Designing an antibody Fv against ribonuclease VapC

The target was VapC, a bacterial ribonuclease. Its binding site comprised a helix, the loop just after it, and a second patch near the end of the chain.

Target sequence: MGLMLNTNVFIHSERSKSQIDFSPWEEYGDVYISAVTVSELLVGVHYADNESRRARRSAFVESILSKVPVLDFNTEVARVHAGLFASLSRQGMMIGAHDLIISATALVHNCAVLTENKNEFERVPGLETILFIKT

Starting antibody Fv: VH: EVKLVESEGGLVQPGSSMKFSCTASGFSLSEFVMAWVRQVPGKGLEWVANINQDGSIKDYLDSLKSRFIISRDNAKNILYLQMSSLKSEDTATYYCARYHKHGTFDYWGQGTTLTVSS VL: DIVMTQSQKFMSTSVGDRVSVTCKASQNVLKFLAWYQQKPGQSPKALIYSANKRFSGVPDRFTGSGSGTDFTLTINNVQSEDLAYFCQQSYGEGDTFGGGTKLEIK

Modelled complex:
Amino acid sequence: MGLMLNTNVFIHSERSKSQIDFSPWEEYGDVYISAVTVSELLVGVHYADNESRRARRSAFVESILSKVPVLDFNTEVARVHAGLFASLSRQGMMIGAHDLIISATALVHNCAVLTENKNEFERVPGLETILFIKT
Amino acid sequence: EVKLVESEGGLVQPGSSMKFSCTASGFSLSEFVMAWVRQVPGKGLEWVANINQDGSIKDYLDSLKSRFIISRDNAKNILYLQMSSLKSEDTATYYCARYHKHGTFDYWGQGTTLTVSS
Amino acid sequence: DIVMTQSQKFMSTSVGDRVSVTCKASQNVLKFLAWYQQKPGQSPKALIYSANKRFSGVPDRFTGSGSGTDFTLTINNVQSEDLAYFCQQSYGEGDTFGGGTKLEIK
Repeated sequence: MGLMLNTNVFIHSERSKSQIDFSPWEEYGDVYISAVTVSELLVGVHYADNESRRARRSAFVESILSKVPVLDFNTEVARVHAGLFASLSRQGMMIGAHDLIISATALVHNCAVLTENKNEFERVPGLETILFIKT
Repeated sequence: EVKLVESEGGLVQPGSSMKFSCTASGFSLSEFVMAWVRQVPGKGLEWVANINQDGSIKDYLDSLKSRFIISRDNAKNILYLQMSSLKSEDTATYYCARYHKHGTFDYWGQGTTLTVSS
Repeated sequence: DIVMTQSQKFMSTSVGDRVSVTCKASQNVLKFLAWYQQKPGQSPKALIYSANKRFSGVPDRFTGSGSGTDFTLTINNVQSEDLAYFCQQSYGEGDTFGGGTKLEIK
């Protein structure tokens, strides 16, 4: 089983300038991120308000990309995403668009999602969510 | 305690109209997606319609959407099913049901029986 | 439409037995699968949601398993009642139910 990291986990690490300790979650095996999470992190690089901040954020994102496999939004993920979209919409339980893509990616790849806010992800049947608590 | 109570059923002729109500207590209807599910004698359960929290989104079994209208009155805590052009195949016990997360129905009414016969 | 098939309409069993009620979906429904129990003359009662999670108050002798297209409700220590069990999918468009499986207690 793998562990998929949500964007907020990385934002916390970047802001605190500390490395993320994954020891508590070693039992979940390998760590992954969704391509959508990469997009969200890179948006933060483009929104930096000075060159020093931009360089620091870019270095942080590129460090993640060199170490953590990225799981793409491919056709298999898209089929799952469409079913989730239709089901959750009908049930009045829709979640954020990027969180739904992350959920579909995690389901296809048999990953749990590590997040600071598990309320929305818990709406997705069969998705294991793990609360990331800041220290 | 959560409770759902359907209005009285009846015997009607083909082509008739009928309206069921479902009175909710123990919870606010406005917080939940609600549904009607019917049980046809000998054929089991069949989803009829659902309606989102504010009534802006309604969905129907395709074969019924031209004849059945689901609605809600959140101020009175009542769910409705308006049925027109009734046919013998509409004979069933009708249940008001509340969606739980993941699309499961966690609370059902006692059921009300509609018989469409000449 | 997603057709839910419960291939056995009736199952003969005895009190204390372990039985497995099966449900097959015509296409992948992930874990959007619920199980219900119904007694004669009563409304359905929810047992399992998300394929394998019990509702509060449901005894642990009821166990759901499976994902995708093949699902099983396992009932340990069958009790002396004539009950029916239905599966339900809620994936994509519309909810559909299996035809039901009735336990016949010898």

Every structure and effect here came from computer prediction, and real binding could differ. Antibody residues are marked HC for heavy chain or LC for light chain and numbered sequentially along each chain; unmarked residues belong to the target.

The helix presented Arg79 through Gln91, the loop Gly92 and Met93, and the second patch Glu122 through Gly126. At the start, HC Asp59 and LC Asp95 formed salt bridges with Arg90, the backbone of CDR-L3 hydrogen-bonded to Ser87 and Gln91, and CDR-H3 and CDR-L1 flanked Pro125. Each candidate was a mutation of the working design, meaning the best so far, and was compared with it.

1. HC His102Phe was computed to be strongly unfavorable. This CDR-H3 histidine had donated a hydrogen bond to the backbone of Glu122 while resting against Arg123 and Pro125. With phenylalanine, the antibody could not be placed reliably on the target. A ring without nitrogens cannot make that bond, which may explain the loss.

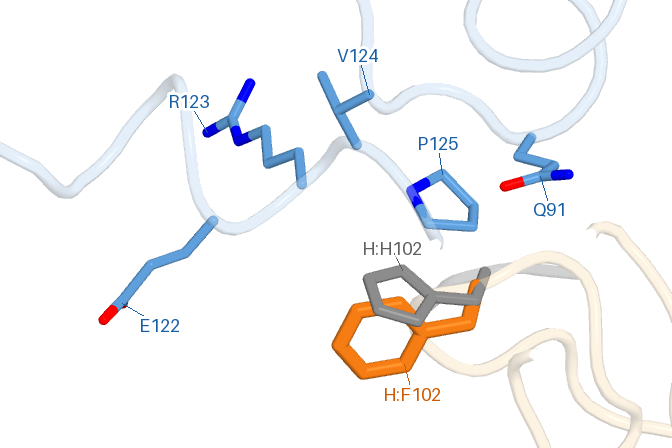
HC His102Phe is shown near Glu122, Arg123 and Pro125, with the old side chain in gray, the new one in orange and target residues in blue. Each close-up shows one of several predicted models, with close polar atoms joined by dashes; the description keeps to bonds found in a majority of the models.

2. LC Lys31Met, in CDR-L1, was computed to be favorable and became the working design. Both side chains lay against Pro125 and Gly126, but uncharged methionine plausibly suited that nonpolar surface better. Elsewhere, LC Ser50 gained contact with Pro125 and a hydrogen bond to the Gly126 backbone, and the backbone of LC Glu93 bonded to Arg90.

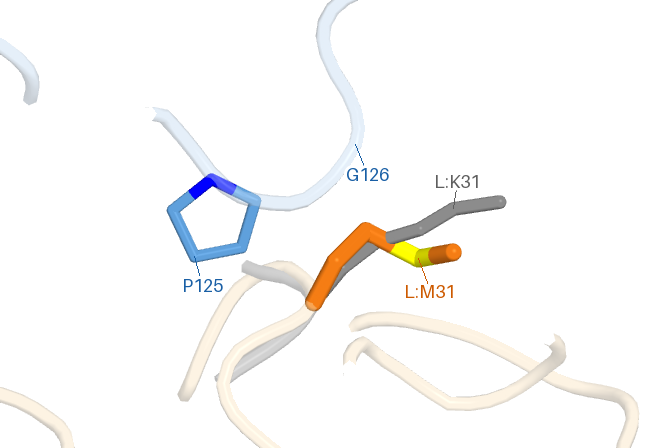
LC Lys31Met is shown beside Pro125 and Gly126.

3. For LC Ser90Asn, in CDR-L3, the computed effect was highly unfavorable. Serine had bonded to Gln91 through its backbone; asparagine kept that bond and added one to Ser87. LC Gly92 also gained a bond to Arg90, while LC Ser50 lost its bond to Gly126. These contacts did not explain so large a drop, though the bigger side chain may have strained the loop.

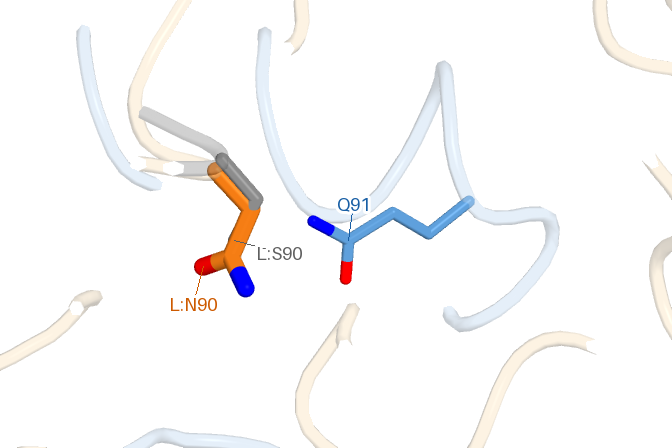
LC Ser90Asn is shown with Gln91.

4. HC His102Leu was computed to be very unfavorable. Where histidine had engaged Glu122, Arg123 and Pro125, leucine left no trustworthy model of the complex. Like phenylalanine, it offered hydrophobic bulk but no side-chain donor for the Glu122 backbone.

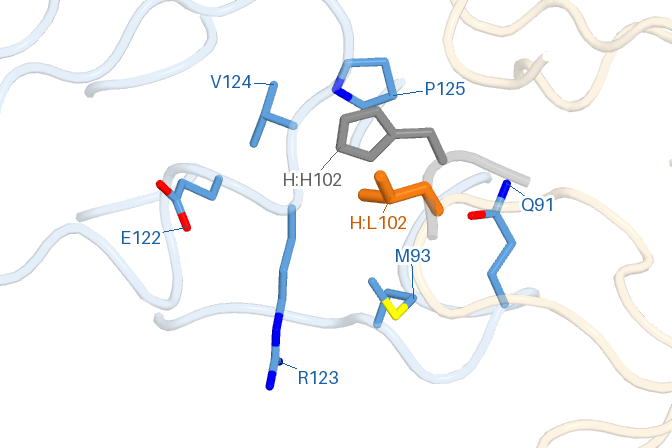
HC His102Leu is shown among Gln91, Met93 and Glu122 through Pro125.

5. The next candidate, HC Lys101Gly in CDR-H3, was computed to be markedly unfavorable. Lysine had only grazed Met93, as did glycine. However, neighboring HC His102 lost its hold on Glu122 and Pro125, and LC Ser50 its bond to Gly126, although LC Ser90 gained a bond to Ser87. Glycine's flexibility probably loosened the loop that positioned the histidine.

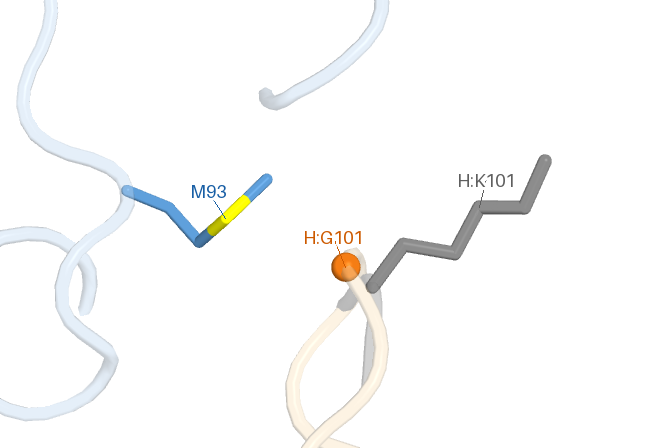
HC Lys101Gly is shown next to Met93.

6. With HC His102Gln, the result was computed to be severely unfavorable. No dependable binding arrangement emerged to replace histidine's contacts with Glu122, Arg123 and Pro125. Glutamine can donate hydrogen bonds, so polarity alone seemed insufficient. Taken together, the substitutions suggested a need for both histidine's compact, flat ring and its precisely placed donor.

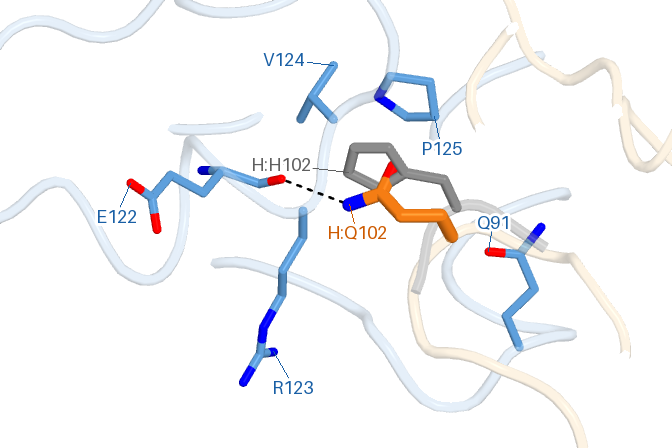
HC His102Gln is shown with Gln91 and Glu122 through Pro125.

7. HC Tyr99Asn, at the base of CDR-H3, was computed to be unfavorable by a wide margin. Tyrosine had leaned against Gln91, whereas asparagine made no lasting contact with the target. Bonds were also lost from HC Gln53 to Gly92, LC Gly92 to Ser87, and LC Glu93 to Arg90. New contacts with Arg123, Leu84 and Ser87 did not compensate, suggesting that the large ring supported the center of the interface.

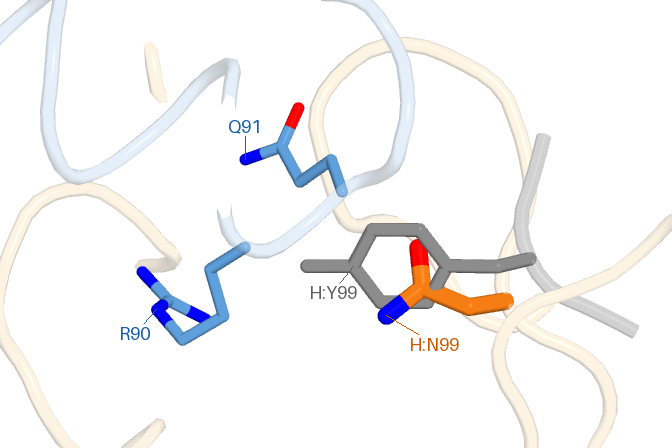
HC Tyr99Asn is shown near Arg90 and Gln91.

8. LC Glu93Asp, in CDR-L3, was computed to be favorable, and it joined LC Met31 in the working design. Glutamate had made a backbone hydrogen bond to Arg90, which aspartate only brushed, and LC Ser50 lost its contact with Pro125. The contacts thus gave no reason for the gain. The shorter acid may have suited the loop's turn while preserving its negative charge.

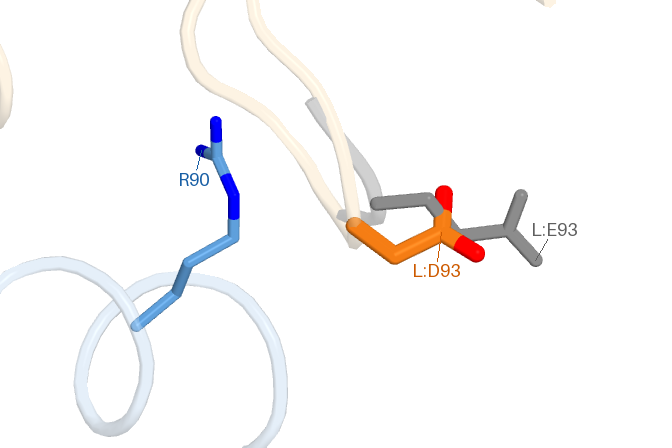
LC Glu93Asp is shown beside Arg90.

9. For LC Tyr91Asp, the outcome was computed to be strongly unfavorable. This CDR-L3 tyrosine had lain over Gly83, and with aspartate the antibody's position became uncertain. A glycine leaves a shallow hollow on a helix that an aromatic ring can cover; a short, charged side chain was probably a poor substitute.

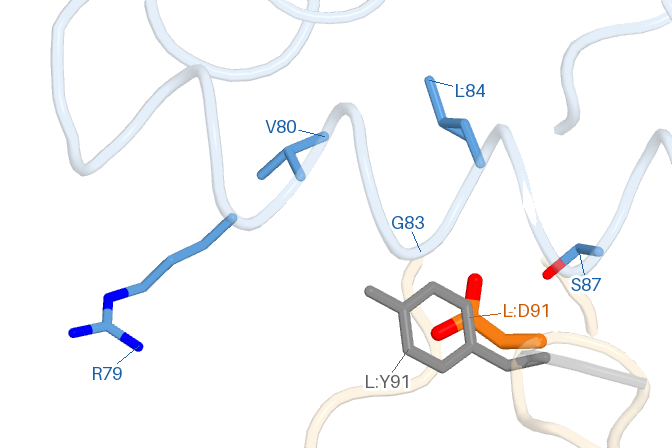
LC Tyr91Asp, laid onto the earlier design's pose, is shown with Arg79, Val80, Gly83, Leu84 and Ser87.

10. LC Gly94Asn, also in CDR-L3, was computed to be highly unfavorable. Glycine had made only marginal contact with Arg90. Asparagine bonded to it through the backbone, and LC Ser90 and LC Gly92 gained similar bonds, but Arg90 lost its contact with HC Trp47 and its salt bridge with HC Asp59. The arginine's surroundings had evidently rearranged, though whether that caused the penalty was unclear.

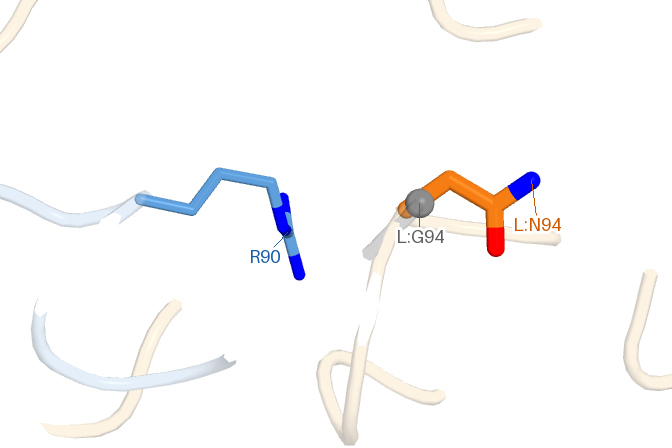
LC Gly94Asn is shown with Arg90.

11. The CDR-H1 mutation HC Val33Ala was computed to be favorable and was carried into the working design. Alanine still touched Gln91, as valine had. HC Asn50 now lay against Arg90 and hydrogen-bonded to it, and HC Gln53 rested on Gly92, so the smaller side chain may have let CDR-H2 settle closer. The HC Trp47 contact and HC Asp59 salt bridge disappeared here too, so their loss alone could hardly explain the previous result.

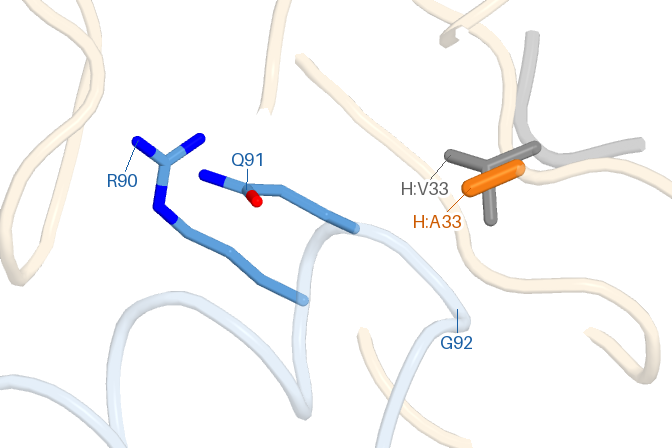
HC Val33Ala is shown near Arg90, Gln91 and Gly92.

12. LC Tyr91Phe was computed to be about neutral, leaving the working design unchanged. Phenylalanine covered Gly83, like tyrosine, and reached Leu84 as well. CDR-L3 gained backbone bonding to Ser87, while LC Ser50 lost its bond to Gly126. The ring appeared to matter here, and the hydroxyl to be dispensable.

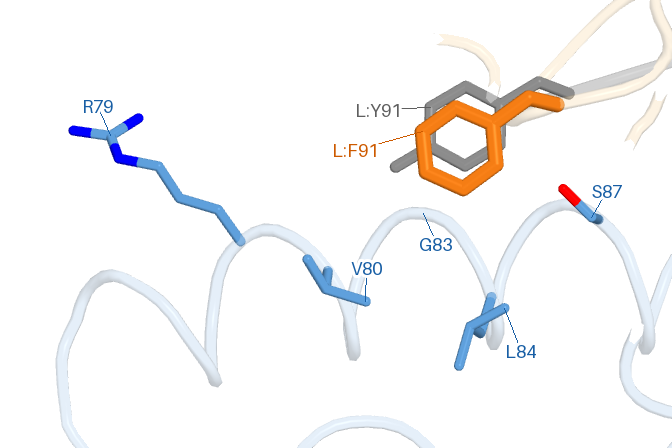
LC Tyr91Phe is shown against Arg79, Val80, Gly83, Leu84 and Ser87.

13. LC Tyr91Asp, now tried with HC Ala33 present, was again computed to be very unfavorable. Tyrosine's contact with Gly83 gave way to a complex that could not be modelled with confidence. The changes around CDR-H2 apparently could not make up for replacing the ring with a charge.

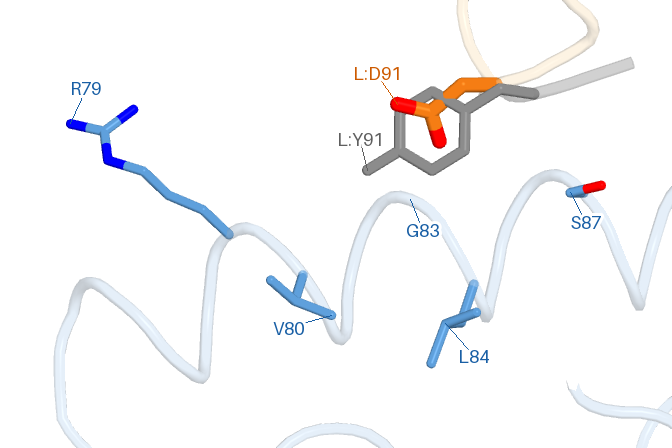
LC Tyr91Asp is shown near Arg79, Val80, Gly83, Leu84 and Ser87.

14. LC Asp95Asn, in CDR-L3, was computed to be unfavorable. Aspartate had formed a salt bridge with Arg90, while its neutral counterpart kept no consistent contact. HC Asp59 regained its salt bridge and LC Ser90 bonded to Ser87, but Arg90 lost its hydrogen bonds with HC Asn50 and HC Tyr99 and its contact with HC Ile57. The charge probably held the arginine where those partners could reach it.

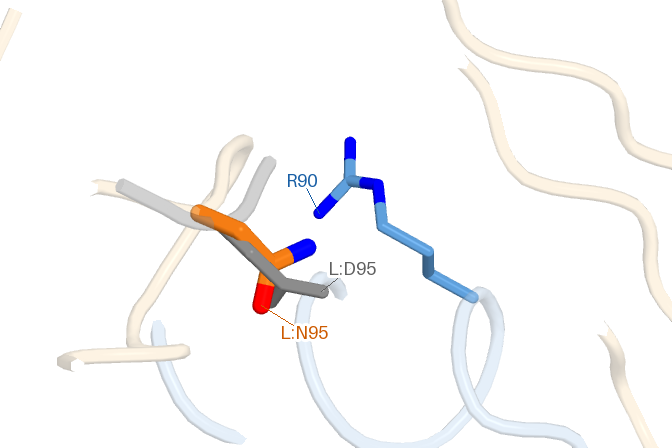
LC Asp95Asn is shown beside Arg90.

15. No appreciable change was computed for LC Gly94Leu, and it was not adopted. By now the glycine made a backbone bond to Arg90, which leucine preserved, and LC Ser90 added a bond to Ser87. The position could therefore accept a side chain. The earlier penalty may have been specific to asparagine, or to a design that still carried HC Val33.

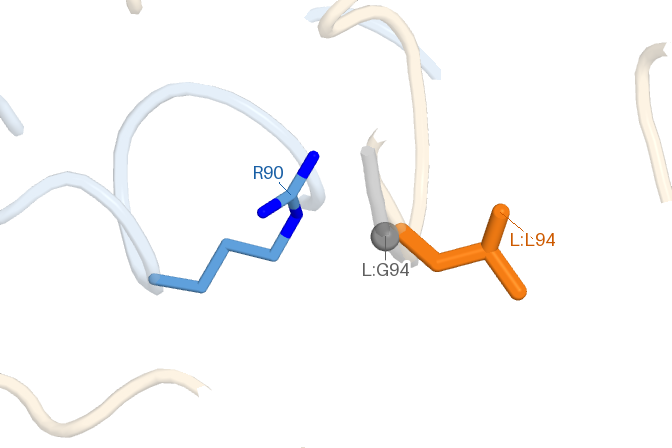
LC Gly94Leu is shown next to Arg90.

16. In CDR-H3, HC His100Ser was computed to be unfavorable. Neither residue did more than skim Met93. Yet HC Lys101 lost its contact with Met93, and HC Asn50 its bond and HC Ile57 its contact with Arg90, despite light-chain gains at Ser87 and Pro125. The histidine may have helped indirectly, by supporting the shape of its loop.

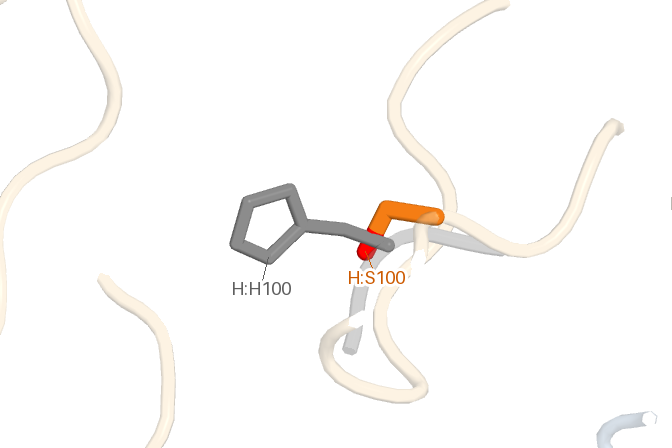
HC His100Ser is shown with no target residue close enough to be drawn.

17. LC Gly92Leu was computed to be sharply unfavorable. This CDR-L3 glycine had bonded through its backbone to Ser87 and Arg90. Leucine lost those bonds and made only glancing contact with Gly83 and Ala86, while HC Asn50 lost its bond to Arg90. The side chain probably kept the loop from approaching the helix closely, or disfavored a backbone shape open to glycine.

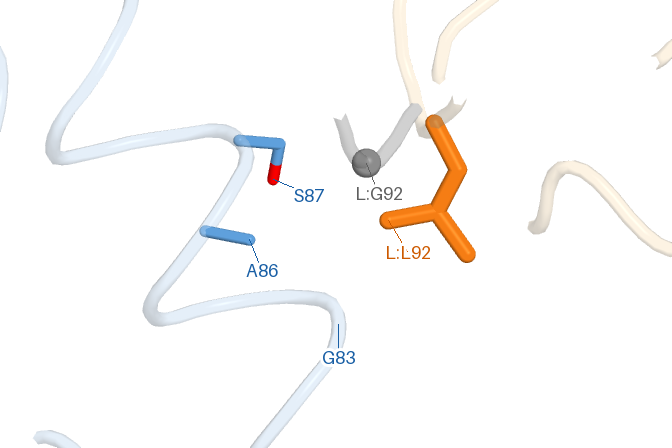
LC Gly92Leu is shown near Gly83, Ala86 and Ser87.

The best design overall combined HC Val33Ala + LC Lys31Met + LC Glu93Asp. It was computed to be far more favorable than the starting antibody, with a confidently predicted interface.

Final sequence: VH: EVKLVESEGGLVQPGSSMKFSCTASGFSLSEFAMAWVRQVPGKGLEWVANINQDGSIKDYLDSLKSRFIISRDNAKNILYLQMSSLKSEDTATYYCARYHKHGTFDYWGQGTTLTVSS VL: DIVMTQSQKFMSTSVGDRVSVTCKASQNVLMFLAWYQQKPGQSPKALIYSANKRFSGVPDRFTGSGSGTDFTLTINNVQSEDLAYFCQQSYGDGDTFGGGTKLEIK

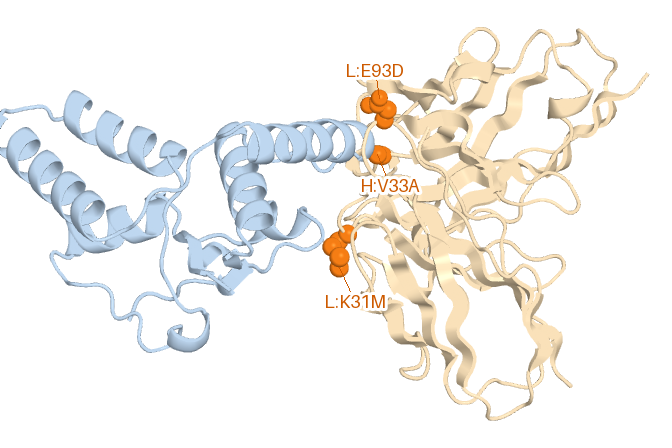
The whole final complex is shown with the target in pale blue, the antibody in pale orange and the side chains that differ from the start as orange spheres.

The predictions favored a binder built around Arg90 and Gln91. Arg90 was best served by an acid at LC 95, alongside hydrogen bonds from HC Asn50, HC Tyr99 and the CDR-L3 backbone. Beside Gln91, the preference was for the large ring of tyrosine at HC 99 and a small alanine at HC 33. Along the helix, it was for an aromatic ring at LC 91 over Gly83, with serine at LC 90, glycine at LC 92 and aspartate at LC 93; LC Phe32 bridged the helix and Pro125 but was never varied. At the second patch, the predictions favored histidine at HC 102 for the Glu122 backbone, and uncharged methionine at LC 31 against Pro125 and Gly126.

They argued against replacing HC His102, putting an acid over Gly83, neutralizing LC Asp95, enlarging LC Ser90 or LC Gly92, or placing asparagine at LC 94. They also disfavored trimming HC His100 or HC Lys101, which touched the target little but seemed to keep their neighbors in position.